# Shaping a helical minibinder against an Acinetobacter DUF4468 protein

A methionine on a loop of the target, a DUF4468 domain-containing protein from Acinetobacter, offered a flexible, nonpolar side chain for a binder to gather around. A 67-residue minibinder was altered at this site, each step starting from the running best. Structures and outcomes alike were computed rather than measured, with every effect on binding judged from a model's assessment of the predicted interface.

Target sequence: MKNYLLGLGFILSLTGCAGMPTPTDKPFTEVTQIVELPGQSKDKLFESSKIWMAKNFKSSNDVIQYADKNTGSIIGKGTIQYPCKGFMDCSAFGKDYIGFTLKIDTKDNKARISFADLTWKSMPSVNAGVVNRGGEFPLRTVQMQAQVKEKLDSIIEQYKSDVVKQQSDNW

Starting binder: MSEEEIEKEFKELVELLKNASSLKEKEEHLEKFKDFFKKNPDFGKKNPSKEAYDEFAQLVKQYIIEA

Computed backbone of the complex, before any changes:
Amino acid sequence: MKNYLLGLGFILSLTGCAGMPTPTDKPFTEVTQIVELPGQSKDKLFESSKIWMAKNFKSSNDVIQYADKNTGSIIGKGTIQYPCKGFMDCSAFGKDYIGFTLKIDTKDNKARISFADLTWKSMPSVNAGVVNRGGEFPLRTVQMQAQVKEKLDSIIEQYKSDVVKQQSDNW
Amino acid sequence: MSEEEIEKEFKELVELLKNASSLKEKEEHLEKFKDFFKKNPDFGKKNPSKEAYDEFAQLVKQYIIEA
Repeated sequence: MKNYLLGLGFILSLTGCAGMPTPTDKPFTEVTQIVELPGQSKDKLFESSKIWMAKNFKSSNDVIQYADKNTGSIIGKGTIQYPCKGFMDCSAFGKDYIGFTLKIDTKDNKARISFADLTWKSMPSVNAGVVNRGGEFPLRTVQMQAQVKEKLDSIIEQYKSDVVKQQSDNW
Repeated sequence: MSEEEIEKEFKELVELLKNASSLKEKEEHLEKFKDFFKKNPDFGKKNPSKEAYDEFAQLVKQYIIEA
């Protein structure tokens, strides 16, 4: 019996996640996709992926930690802004970050994109008389997990598009 | 209810949440906000008191950190 539809439907019915957050102990530490990239060689994808990682995350020195042309694997660390939605969510989390380890494995005609070690980086603040000391935490709400998954899936679609666009010029 | 009366109710709920002394009390007061938003689905989409909203948002964030 499929019981998950009630939870997801509830989240989607709350005016763009502006409703009350739902705490969860369910682990959510990884988003991984294999993307098909017909006509792209392993070596082309490897080089394009290094460029893509450097362009799309904060610092190339902080992003790329390992790259091995022989295996076609690239590993880096990075952050994105928390993908907040709506006024209350953005007031609470809009200045926070999501940290990750990003691995790209390249082969002929495909790549595996993995955002792992997903961490909520809560920034210290004093706002409206409320003190938040910050810290690093798991993604602790159903809404946070869903919004981060949506954003990371979107980033993977951007990778697929960007890599093809870079490689489609036969000049 | 007038927009002023709705905002007053919201601010009262924020004070209850602010003054909660335990995680259980915070959860009880957060349940009241669920009912409030159900009754007032457009609250916060128009010119609300920014200060009260920011305080609420930070208190919810504190709860999530603690839970």

Initially, the binder's L30, F33, K34 and F37, all on helix 2, surrounded that methionine, the target's M20. Binder helix 3 ran from the target's F87 and M88 toward its W120 and F137, with binder K61 forming a salt bridge to target D96.

## Step 1: K61R+I64V

Think of K61R+I64V as a predicted downgrade to binding. On helix 3, arginine kept the salt bridge and added hydrogen bonds to the target's S122 and M123 backbone, but left its W120. The shorter valine exchanged target P21 for R140. Lost nonpolar packing may have outweighed the new bonds, and both substitutions were dropped.

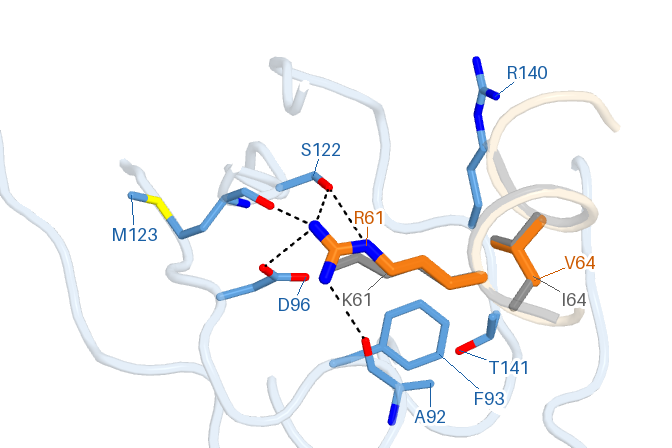
K61R+I64V near target D96, S122, M123 and R140, with old side chains gray, new ones orange and target residues blue. These views use one predicted model apiece and draw its polar contacts as dashes; some don't hold up in repeat predictions, and the text doesn't count them.

## Step 2: A57I+Q62N

Binding was evaluated for A57I+Q62N, which helped in the prediction. Midway along helix 3, isoleucine lay against the target's S91 and A92, giving up its M88. Asparagine kept the hydrogen bond to the target's V131 backbone, and binder Q58 gained one to target S125. A snugger seat for the helix was plausible, though neither substitution could be credited alone. Both entered the running best.

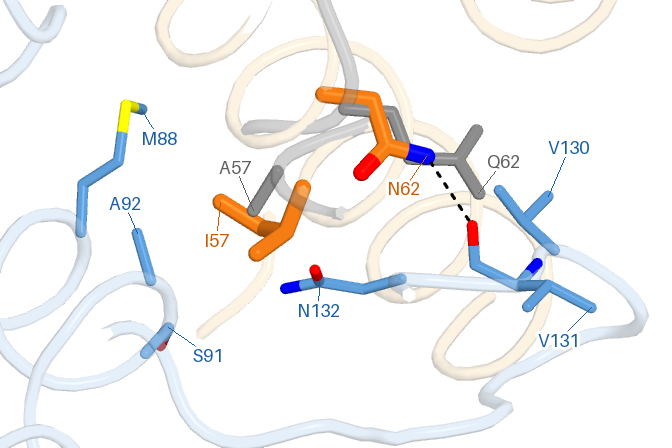
A57I+Q62N beside target M88, S91, A92, V130 and V131.

## Step 3: D54G+E55Q

For D54G+E55Q, the predicted consequence was worse binding. Glutamine added a hydrogen bond to the target's A128 backbone, but glycine hardly reached its N127, and binder Q58 lost its bond to the target's V130 backbone. Glycine makes a chain more flexible and may have loosened helix 3. Neither was kept.

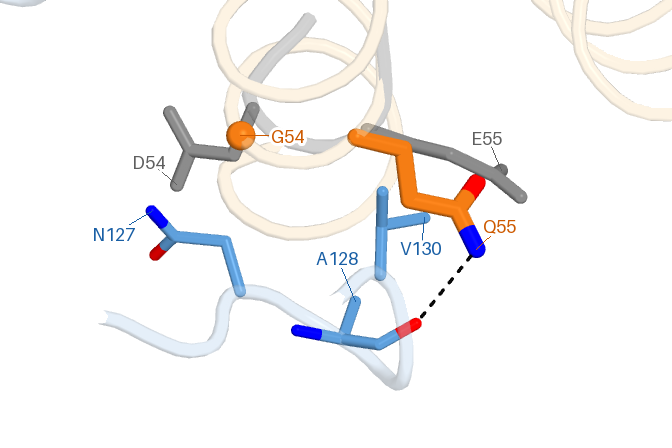
D54G+E55Q facing target N127, A128 and V130.

## Step 4: K34D+E55D

Computationally, the binder carrying K34D+E55D bound less favorably than the running best. Binder D34 leaned on target M20, and binder D55 stayed against target V130, both awkward partners for a short, charged side chain. Binder D54 also left target N127, and binder Q58 again lost its backbone partner. The pair was discarded.

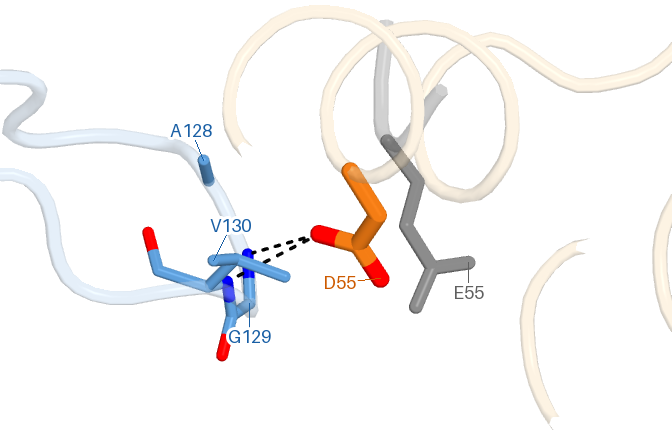
E55D alongside target A128, G129 and V130.

## Step 5: D54L+F56L

By the model's reckoning, D54L+F56L made a far weaker binder than the running best. Binder F56 had lain against the target's M20 and M88, whereas leucine only grazed M20. Binder L54 made glancing contacts, and binder F37 slipped off target M88. Disrupted aromatic packing around the methionines probably contributed, and the variant was abandoned.

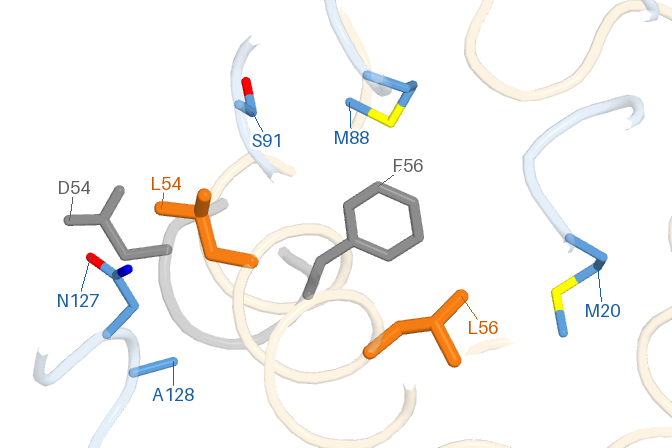
D54L+F56L with target M20, M88, S91 and N127.

## Step 6: K38Y+K45R

What K38Y+K45R did to predicted binding was leave it about the same. Position 38, on helix 2, had no lasting contact before or after. In the binder's loop, arginine rested on target F87 as lysine had, consistent with their similarly long, positively charged side chains. The running best stood.

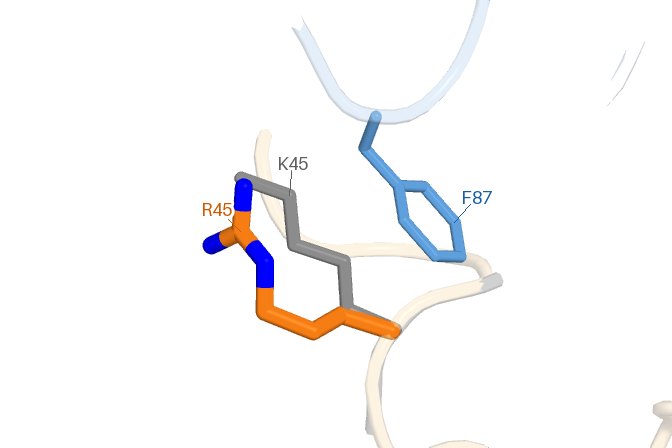
K45R next to target F87.

## Step 7: Q58M+N62Q

Q58M+N62Q amounted to a downgrade in modelled binding. Methionine still covered the target's N127 and V130 but could not replace glutamine's hydrogen bonds to its S125 and V130 backbone. Restored binder Q62 failed to recover its original bond to target V131. This stretch seemed to need polar partners as well as packing, and neither substitution was retained.

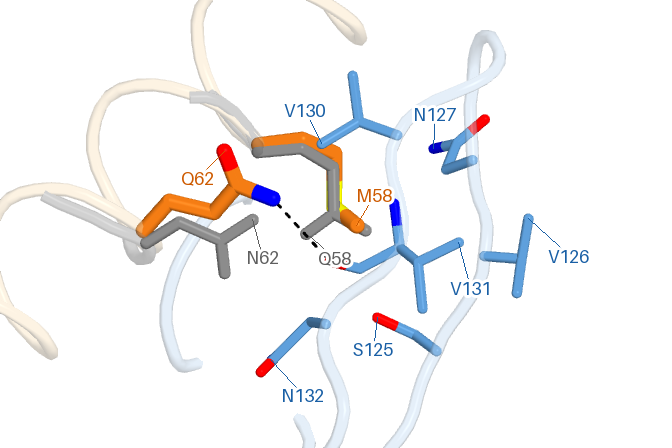
Q58M+N62Q among target S125, N127, V130 and V131.

## Step 8: K34R+N62Y

When K34R+N62Y was evaluated, it hurt predicted binding severely. Neither new side chain settled against the target. The hydrogen bond from binder N62 to target V131 vanished, as did that from binder Q58 to target V130. Tyrosine was probably too bulky to stand in for a small amide beside this strand. The pair was rejected.

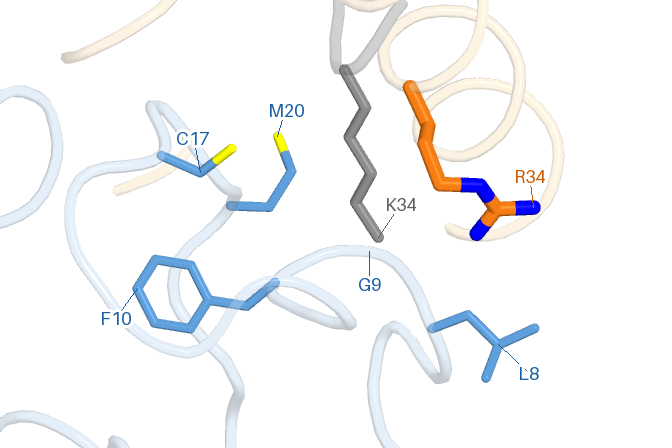
K34R with target L8, F10, C17 and M20.

## Step 9: K34F+V60F

With K34F+V60F, computed binding roughly held. Binder F34 spread over the target's G19, M20, P21 and M88, while binder F60 added the target's A92 and F93. However, the binder's F37 and F56 both left target M20. The new rings apparently traded one packing arrangement for another and were not carried forward.

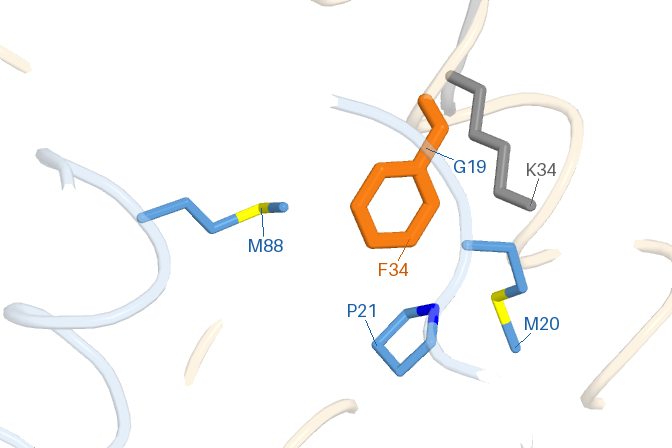
K34F near target G19, M20, P21 and M88, with the old binder overlaid on the new pose.

## Step 10: E51K+A67L

In the computation, the binder with E51K+A67L bound more favorably than the running best. At the binder's C terminus, alanine had only brushed target R140. Leucine nestled against the target's P23 and R140, and its backbone formed a hydrogen bond to the latter. Position 51 remained marginal beside target A128. The contacts pointed to leucine, although the charge reversal was not tested separately. Both were adopted.

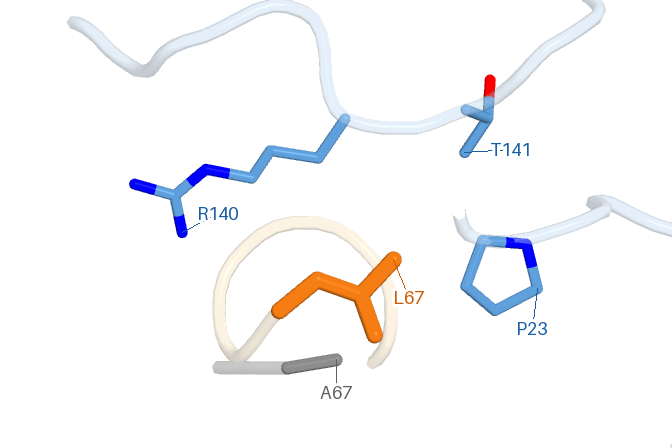
A67L beside target P23, R140 and T141.

## Step 11: F33L+Q58Y

The model judged F33L+Q58Y a much weaker binder than the running best. Leucine lost the hold that binder F33 had on target M20. Tyrosine bonded to the target's S91 backbone in place of its S125 and V130. Disturbing helices 2 and 3 together may explain the size of the loss. Both substitutions were dropped.

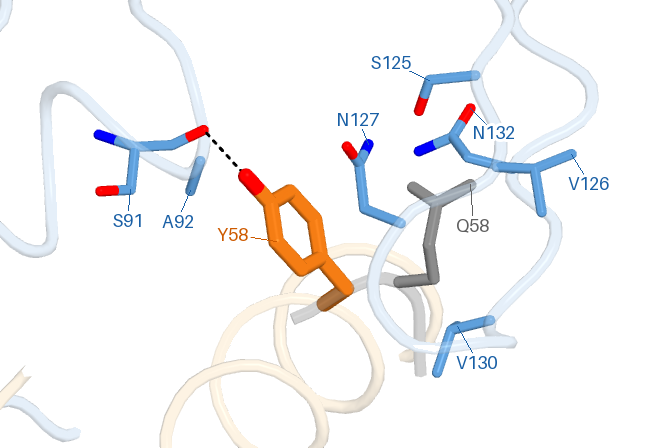
Q58Y among target S91, S125, N127 and V130.

## Step 12: F37L+I65Q

What F37L+I65Q did to modelled binding was weaken it. Binder L37 lost the target's M88 and scarcely met its M20. Glutamine gained hydrogen bonds, including to the target's S122 and N132, but put a polar group beside its W120 and F137 rings. The bonds apparently did not repay the poorer nonpolar fit, and the pair was set aside.

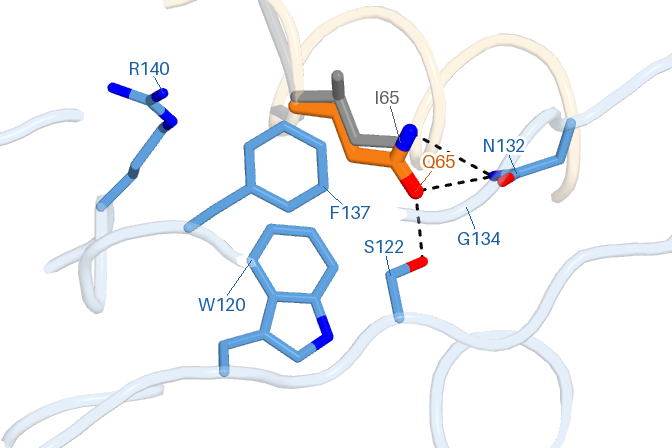
I65Q with target W120, S122, N132 and F137.

## Step 13: F37L+I64V

Consider F37L+I64V a setback for predicted binding. Leucine again withdrew from the target's methionines, whereas valine kept the target's P21, W120 and T141 and added its F93. The missing ring was the likelier cause, although I64V had also featured in a weaker prediction in step 1. Neither was kept.

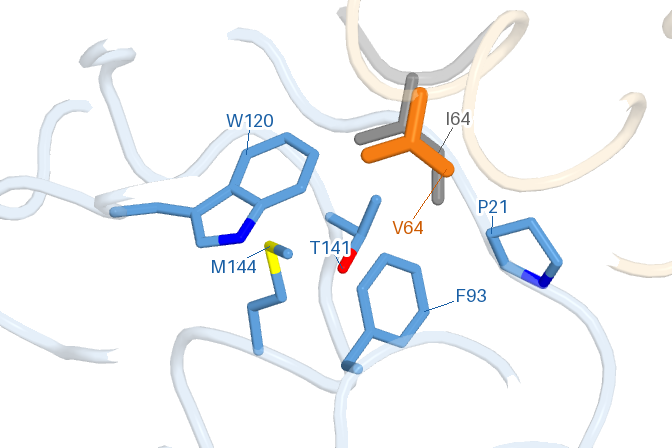
I64V amid target P21, F93, W120 and T141.

## Step 14: F37I+K45I

Binding was computed for F37I+K45I, and it suffered. Binder position 37 let go of the target's M20 and M88, and position 45 left the target's F87, with no new contacts in return. Short, branched isoleucine presumably lacked the reach for either role. The running best was unchanged.

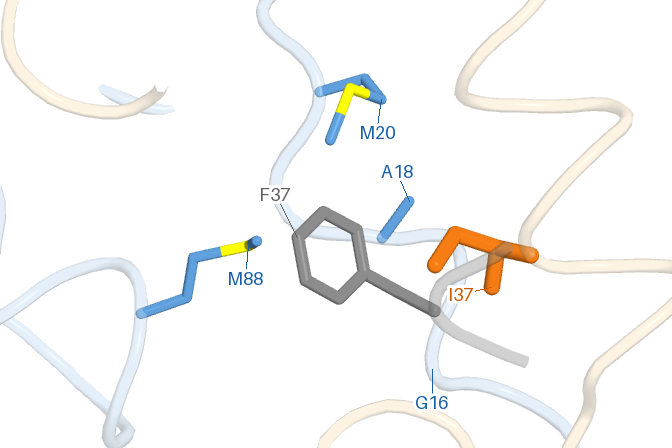
F37I near target A18, M20 and M88.

## Step 15: L30F+D54H

In the case of L30F+D54H, predicted binding worsened. On helix 2, phenylalanine met the target's M20 and P21 more fully than leucine had, while on helix 3 histidine preserved the contact with target N127. These contacts did not explain the decline. The variant was discarded.

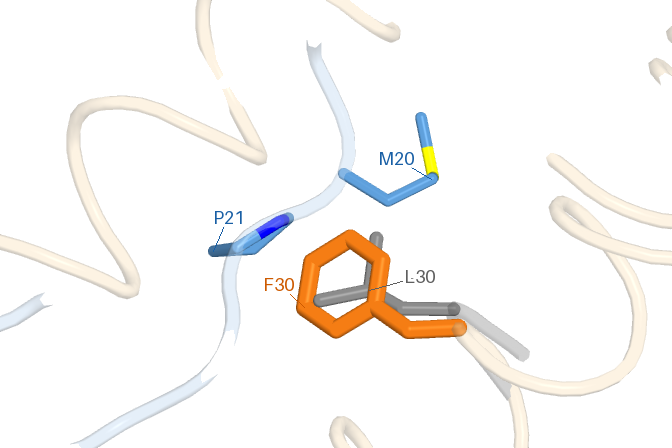
L30F beside target M20 and P21.

## Step 16: Y53F+I64W

Computationally, Y53F+I64W bound less well than the running best. Binder F53 added target M88, and binder W64 added the target's F93 and R140. Yet the binder's V60 and Y63 lost target P21, and binder F56 lost target M88. The large indole may have pushed its neighbors away, and neither substitution was retained.

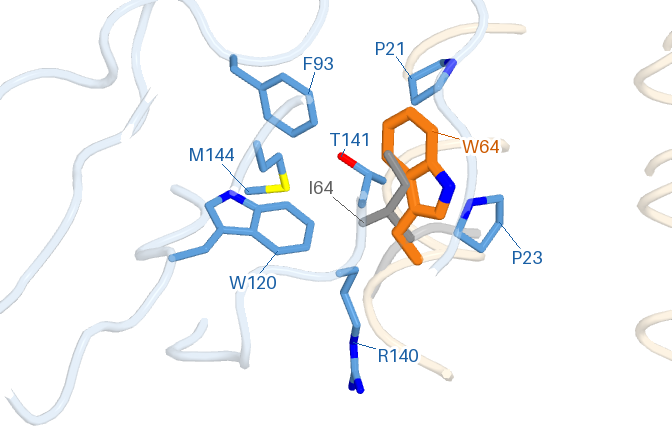
I64W among target P21, F93, W120 and R140.

## The resulting design

The best design overall came from step 10 and carried E51K+A57I+Q62N+A67L. Its predicted binding was far better than that of the start, and its interface was modelled with confidence.

Final binder: MSEEEIEKEFKELVELLKNASSLKEKEEHLEKFKDFFKKNPDFGKKNPSKKAYDEFIQLVKNYIIEL

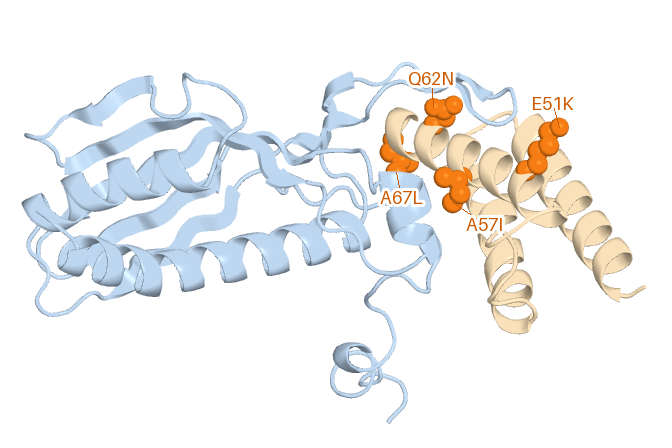
The final complex, with the target pale blue, the binder pale orange and side chains that differ from the start as orange spheres.

## What this target wanted

The predictions favored aromatic rings at binder positions 33, 37 and 56 around the target's M20 and M88, with lysine or arginine at binder position 45 to reach target F87. Along helix 3, they favored binder I57 against the target's S91 and A92, the amides of binder Q58 and N62 bonding to the target's S125, V130 and V131, and binder K61 paired with target D96. Branched nonpolar side chains at binder positions 64, 65 and 67 covered the target's P21, P23, W120, F137 and R140.

The predictions disfavored variants that replaced those phenylalanines with aliphatic residues, removed the amide at binder position 58 or 62, resized position 64, made position 65 polar or replaced binder D54. Because substitutions came in pairs, these preferences remained inferences. Their common thread was that new contacts seldom improved predicted binding when the methionine packing or the established strand hydrogen bonds were sacrificed.